Scientist: The target is a VOC domain-containing protein: MDKRLLDEDEVMQICFVTDDVVKSAQWFSDLTGKPMPQEGRAAEPEEAKAIYNGQSAEVGCRIMMFKFGNIDVEFLQPGPEKSAWRDLLEEKGPGCHHIAFRTRNLTKRDAYLESKGHKLLQRGEFDGSHGRYAYYDTVKDLGVMIELLEFDKDKEAQP

The starting minibinder is: SDEELRRRAKVAAERKLEAFRRLAEEVGHKGSERRSSRIEELARDGSRKSLARAFFYIDTYSEEYARAASDEELRRDLSRLAARSNAWFRRLV

The predicted pose of the binder on its target:
């Protein structure tokens, strides 16, 4: 019986949702001296196979991610569709959206979070199809969402 | 008014789609026709939500194409199209 979310995985990413990802990232780049990252986005709908609130969905976003040692700082501008990203931006305005944890077993960790009353809100495959993400609406308890990240490279590794 | 904004947004989306098609052809990206058809369907639908999606896709695809473009003038045109499309997107959401 699982009694914890994580075996040993660390916080991997902190994300800020924003109305204007380029403006927010530029400000952060100017402040920190980190170069502007290349813009990313959600995978095409056919590749992402996103599910939002239990239903197949097309959800988009624009991402600019800064690398800091073992933690990434992500800025994310949601598309217009209802999504874990758009919902929080509309509810609370710009600010911290989630803390992300790396996991080697998303199915197990999803079951654990559900057993604690936190249902899967949104999931999808990464652009480039090398892994997947899942969001859990923990805003009431934590103030931000929790994201779990699972990478195919990690699952291919030998014990 | 919301209806006036929507009507103006539809005209803008149609103009930006025309620019997108021309610039995408200059880049030569293999996915351009499917992407243009998706945007056209959204602009033709004309609802506020569909127009916001149209501008979002024009923005994101134009930025992608700007990164692929070898010609500096083409890069500037694509970046300008992206920025103007984002401005409309933000007005609609």
């Amino acid at each position: 019986m699982d009694k914890r979310l994580l075996d040993e995985d660390e916080v991997m990413q902190i994300c800020f949702v924003t109305d204007d990802v380029v403006k927010s990232a530029q400000w952060f780049s100017d402040l920190t001296g980190k170069p502007m990252p290349q813009e990313g986005r959600a995978a095409e709908p056919e590749e992402a196979k996103a599910i939002y609130n239990g239903q197949s969905a097309e959800v988009g976003c624009r991402i600019m991610m800064f690398k800091f040692g073992n933690i990434d700082v992500e800025f994310l501008q949601p598309g217009p569709e209802k999504s874990a990203w758009r919902d929080l931006l509309e509810e609370k305005g710009p600010g911290c959206h989630h803390i992300a944890f790396r996991t080697r077993n998303l199915t197990k960790r999803d079951a654990y979070l559900e057993s604690k009353g936190h249902k899967l809100l949104q999931r999808g495959e990464f652009d480039g199809s090398h892994g997947r993400y899942a969001y859990y609406d923990t805003v009431k308890d934590l103030g931000v969402m929790i994201e779990l990240l699972e990478f195919d490279k990690d699952k291919e590794a030998q014990p | 008014s919301d209806e006036e904004l929507r009507r103006r947004a539809k005209v803008a989306a149609e103009r930006k789609l025309e620019a997108f098609r021309r610039l995408a052809e200059e880049v030569g990206h293999k996915g351009s026709e499917r992407r243009s058809s998706r945007i056209e369907e959204l602009a033709r639908d004309g609802s506020r939500k569909s127009l916001a999606r149209a501008f979002f896709y024009i923005d994101t695809y134009s930025e992608e194409y700007a990164r692929a473009a070898s010609d500096e003038e083409l890069r500037r045109d694509l970046s300008r199209l992206a920025a103007r499309s984002n401005a409309w997107f933000r007005r609609l959401v």

Colleague: All structures and binding outcomes here are computational predictions, and none has been measured.

Scientist: What does K49L, in the binder's third helix, do?

Colleague: It is far superior by the score and becomes the baseline. K49 has no stable partner, whereas leucine rests against target P80. A nonpolar side chain probably suits the proline ring better than a flexible, charged one.

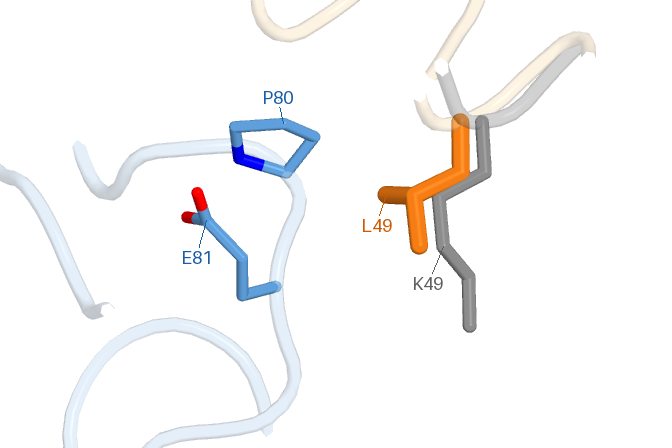
K49L beside target P80 and E81, with the old side chain gray, the new one orange and target residues blue. Throughout, dashed lines are the polar contacts of just the one model drawn; the description keeps to bonds found in a majority of the models.

Scientist: And F89T, in the fourth helix?

Colleague: That is predicted to be neutral, so F89 stays. Its ring covers target G79 and P80, while the smaller threonine only grazes P80. The lost packing apparently costs little.

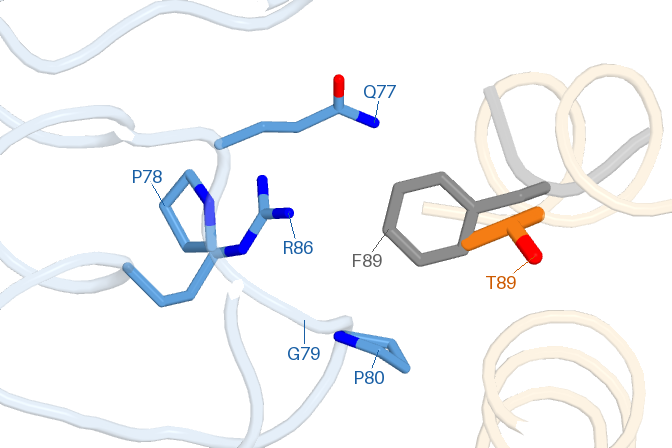
F89T with target Q77, P78, G79, P80 and R86.

Scientist: How does R67Q, in the third helix, fare?

Colleague: It is expected to help and joins the baseline. Both side chains touch target Q38 and hydrogen-bond to the backbone of E39, but glutamine also packs against E39, as binder E63 now does. The shorter, uncharged side chain may fit this loop more closely.

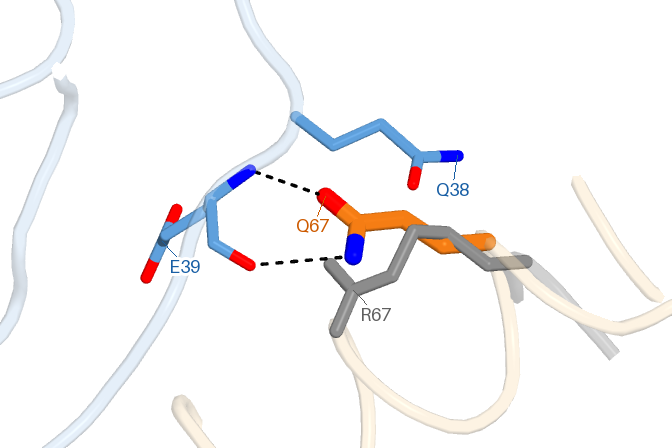
R67Q beside target Q38 and E39.

Scientist: What about D2E, in the first helix?

Colleague: The design is level by the score, and D2 remains. The edit lengthens the side chain without changing its charge, and neither version holds a contact with the target.

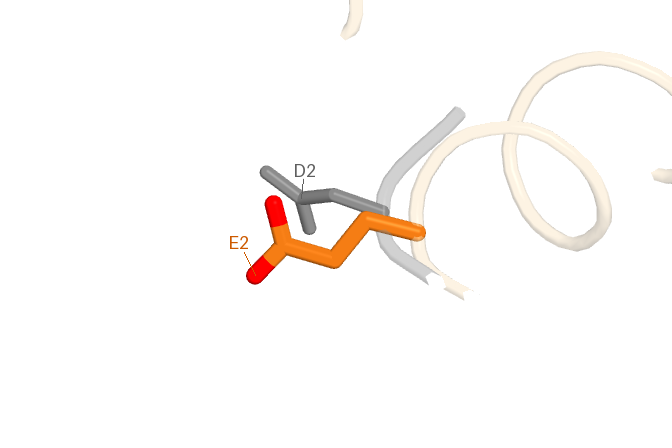
D2E, with no target residue near enough to draw.

Scientist: Suppose R8L, S36A, A68E and N86Q come together, one in each helix?

Colleague: The combination is predicted to be deleterious and is dropped. Binder N86 hydrogen-bonds to target R62 and Q77, while the longer glutamine keeps only the Q77 bond. That loss may outweigh a new contact between binder T60 and target R41. The other three positions lack steady target contacts, but could affect the fold, so N86Q cannot take the blame alone.

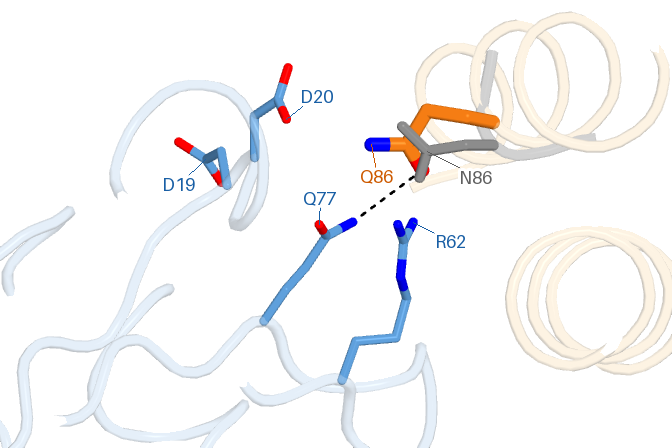
N86Q with target D19, D20, R62 and Q77.

Scientist: What happens with R38D in the second helix, plus Y61I, E63R and E64L in the third?

Colleague: That design is far inferior by the score, so the baseline stands. Position 38 loses its salt bridges to target E44 and E46, position 61 its hydrogen bond and packing with E44, and position 64 its salt bridge to R41. The new R63 pairs with target E39 but also approaches the positive R62. The lost polar contacts probably dominate, though no single edit is isolated.

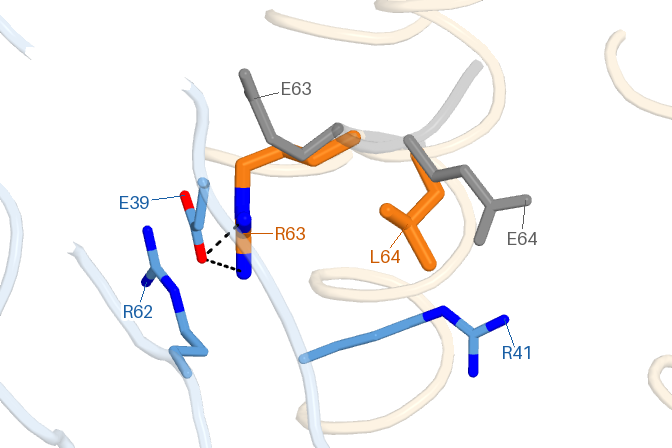
E63R and E64L near target E39, R41 and R62.

Scientist: And R38E by itself?

Colleague: It is expected to hurt and is not kept. The salt bridges to target E44 and E46 and the packing against P45 disappear, along with binder Y61's hydrogen bond to E44. This acidic patch likely repels another negative charge.

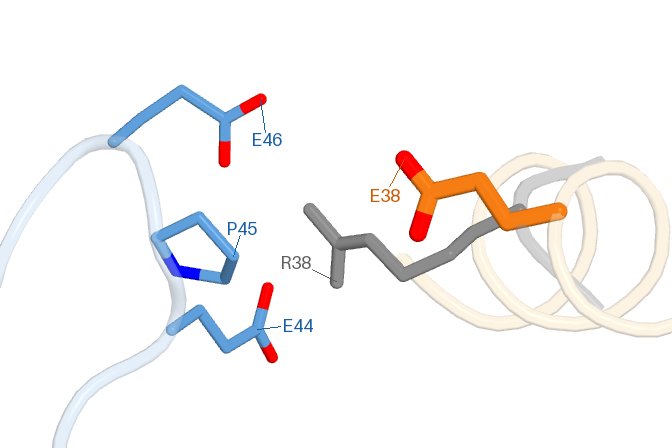
R38E beside target E44, P45 and E46.

Scientist: What does R75S do in the fourth helix?

Colleague: No real change is predicted, and R75 stays. Neither arginine nor serine engages the target steadily from there.

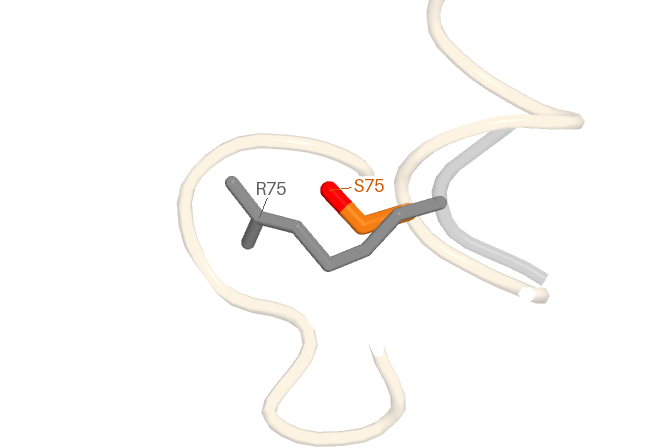
R75S, with no target residue within drawing range.

Scientist: How about R34L and R38I in the second helix, with E64I and, at the binder's tail, V93P?

Colleague: Together they are predicted to be strongly deleterious, and none is retained. No reliable bound arrangement emerges, so the new contacts are unknown. In the baseline, binder R34 pairs with target E46, R38 with E44 and E46, and E64 with R41, while V93 touches P80. Removing so much charge pairing at once is a plausible cause.

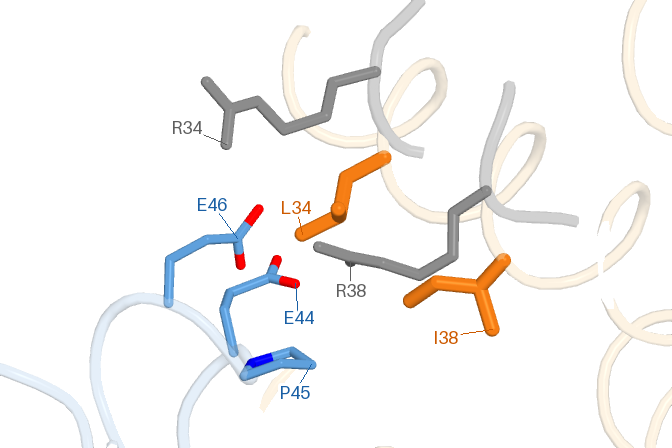
R38I and R34L near target E44, P45 and E46, with the variant overlaid on the baseline's pose.

Scientist: And R38E combined with R53F and E64K in the third helix and R90M in the fourth?

Colleague: This set is expected to hurt greatly and is discarded. Its placement on the target is uncertain too. Baseline R53 forms salt bridges with target E58 and E81, and R90 with target D20, which uncharged replacements cannot do. Positions 38 and 64 both reverse their charge. Charge complementarity probably suffers across the site, but I cannot apportion the effect.

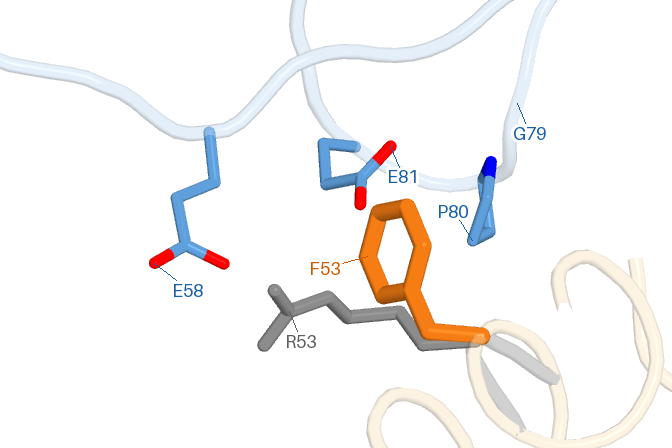
R53F near target E58, G79, P80 and E81, with the variant superimposed on the baseline's pose.

Scientist: What comes of Y57I, T60E and Q67Y in the third helix, together with N86K?

Colleague: By the score it is much inferior, leaving the baseline as it is. Binder Y67 loses glutamine's hold on target Q38 and E39, and I57 loses only glancing contacts. K86 gains a salt bridge to target D20, but gives up the hydrogen bonds to R62 and Q77 and brings positive charge near R62. Although E60 pairs with target R41, binder R34, R35 and R38 each lose a bridge to the acidic patch. The new pairings seem unable to offset these losses.

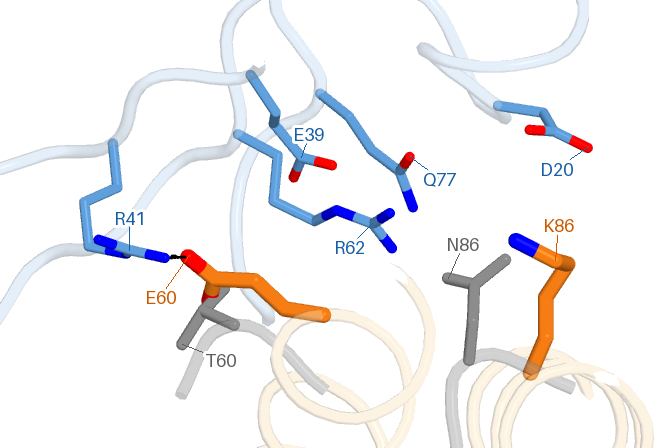
T60E and N86K with target D20, E39, R41, R62 and Q77.

Scientist: What about Q67G alone?

Colleague: It is predicted to be deleterious, so Q67 stays. Glycine has no side chain to lie against target Q38 and E39 or reach the E39 backbone. That loss probably matters, and glycine may also loosen the helix.

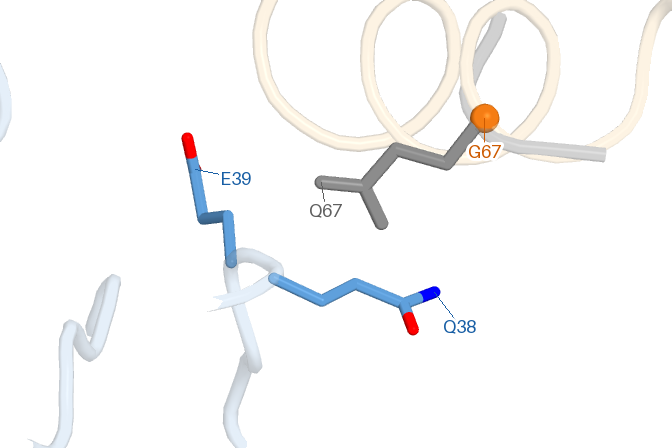
Q67G beside target Q38 and E39.

Scientist: And T60V?

Colleague: The two designs are comparable by the score, and T60 is retained. Valine, similar in shape to threonine, keeps the contact with target R62 and adds R41, while binder V93 reaches target R86. These extra contacts bring no evident gain.

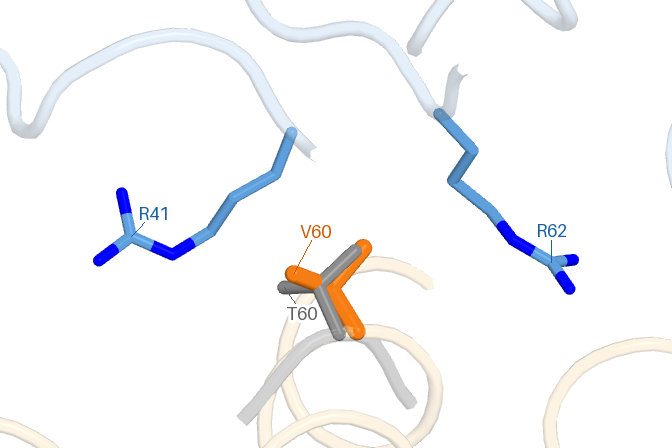
T60V beside target R41 and R62.

Scientist: How do G31K in the second helix, D59V and Y61F in the third, and S70R in the following loop fare together?

Colleague: They are predicted to be beneficial, and all four enter the baseline. K31 gains a salt bridge to target E44, although binder R38 loses its own to that residue. V59 gives up a salt bridge to target R62 but still lies against it, and no longer puts negative charge near E39. F61 keeps the packing against target E44 without the hydrogen bond, and position 70 still has no stable partner. Binder T60 and V93 also gain contacts with target R41 and R86, respectively. The new charge pair and reduced repulsion may both contribute, but the edits cannot be credited separately.

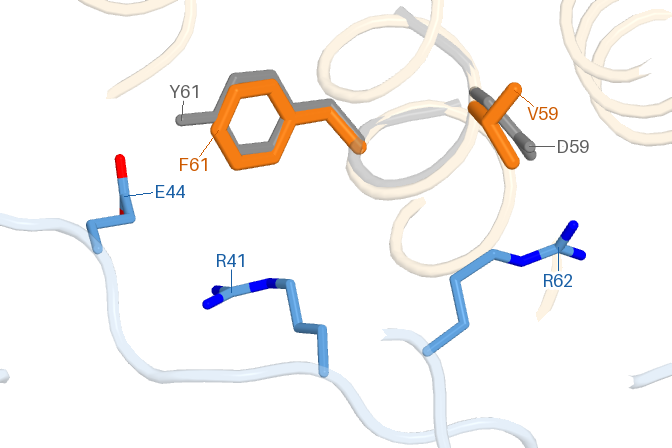
D59V and Y61F with target R41, E44 and R62.

Scientist: What does R38Q do on this baseline?

Colleague: It is expected to make little difference, so R38 stays. Glutamine loses the salt bridge to target E46 and only brushes P45. With binder K31, R34 and R35 serving the acidic patch, a neutral residue may be tolerable here. The earlier R38E differs in both charge and baseline.

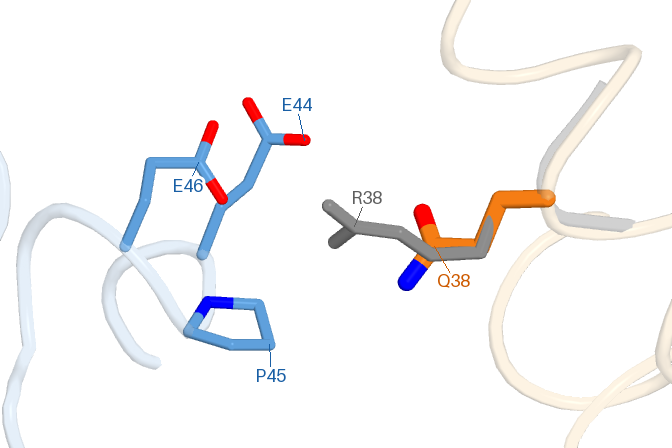
R38Q beside target E44, P45 and E46.

Scientist: And R34Y?

Colleague: This edit is predicted to be neutral and is not carried forward. Tyrosine trades salt bridges with target E44 and E46 for a hydrogen bond and packing with E46, while binder F61 gains contact with target R41. The exchange seems roughly even.

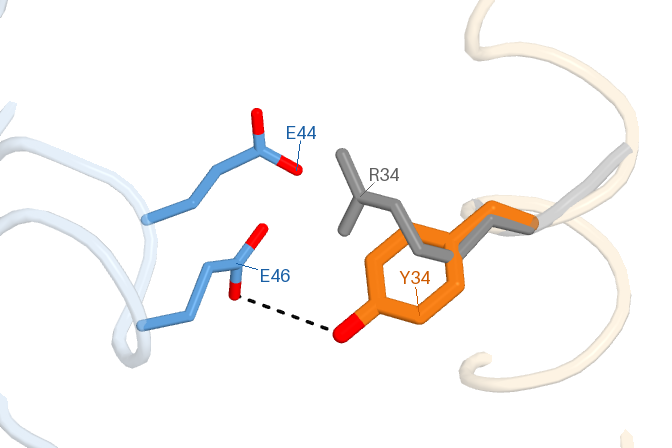
R34Y beside target E44 and E46.

Scientist: Which design is best overall?

Colleague: The one carrying G31K, K49L, D59V, Y61F, R67Q and S70R. It is far superior to the start by the score, with a confidently predicted interface: SDEELRRRAKVAAERKLEAFRRLAEEVGHKKSERRSSRIEELARDGSRLSLARAFFYIVTFSEEYAQAARDEELRRDLSRLAARSNAWFRRLV

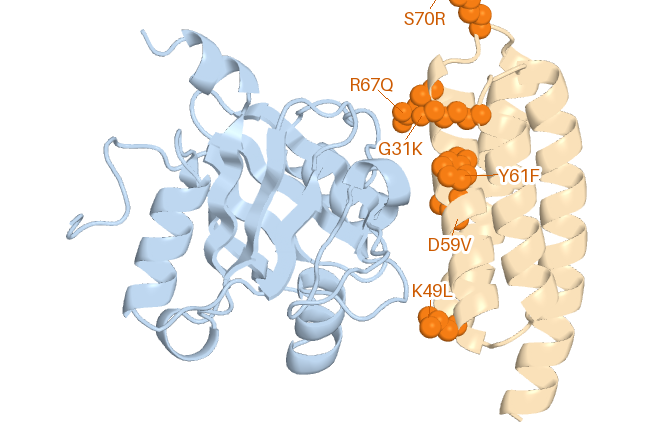
The final complex, with the target pale blue, the binder pale orange and side chains that differ from the start shown as orange spheres.

Scientist: So what does this target want from a binder?

Colleague: The predictions favor nonpolar packing around target P80. Binder L49 has the clearest support, and A52, F56, F89 and V93 share that surface, though position 89 tolerates threonine. They also favor glutamine at 67, over arginine or glycine, against target Q38 and E39. Target R62 is met by binder F56, compact side chains at 59 and 60, and a hydrogen bond from N86.

The favored designs also match the target's charges. Binder K31, R34, R35 and R38 face the E44 and E46 patch, R53 faces E58 and E81, R90 faces D20, and E64 faces R41, although support for most of these comes from modelled contacts and combined edits. Tyrosine at 34 or glutamine at 38 is tolerated singly. The predictions argue against an acidic residue at 38, glycine at 67, and stripping away several of these charge pairs at once.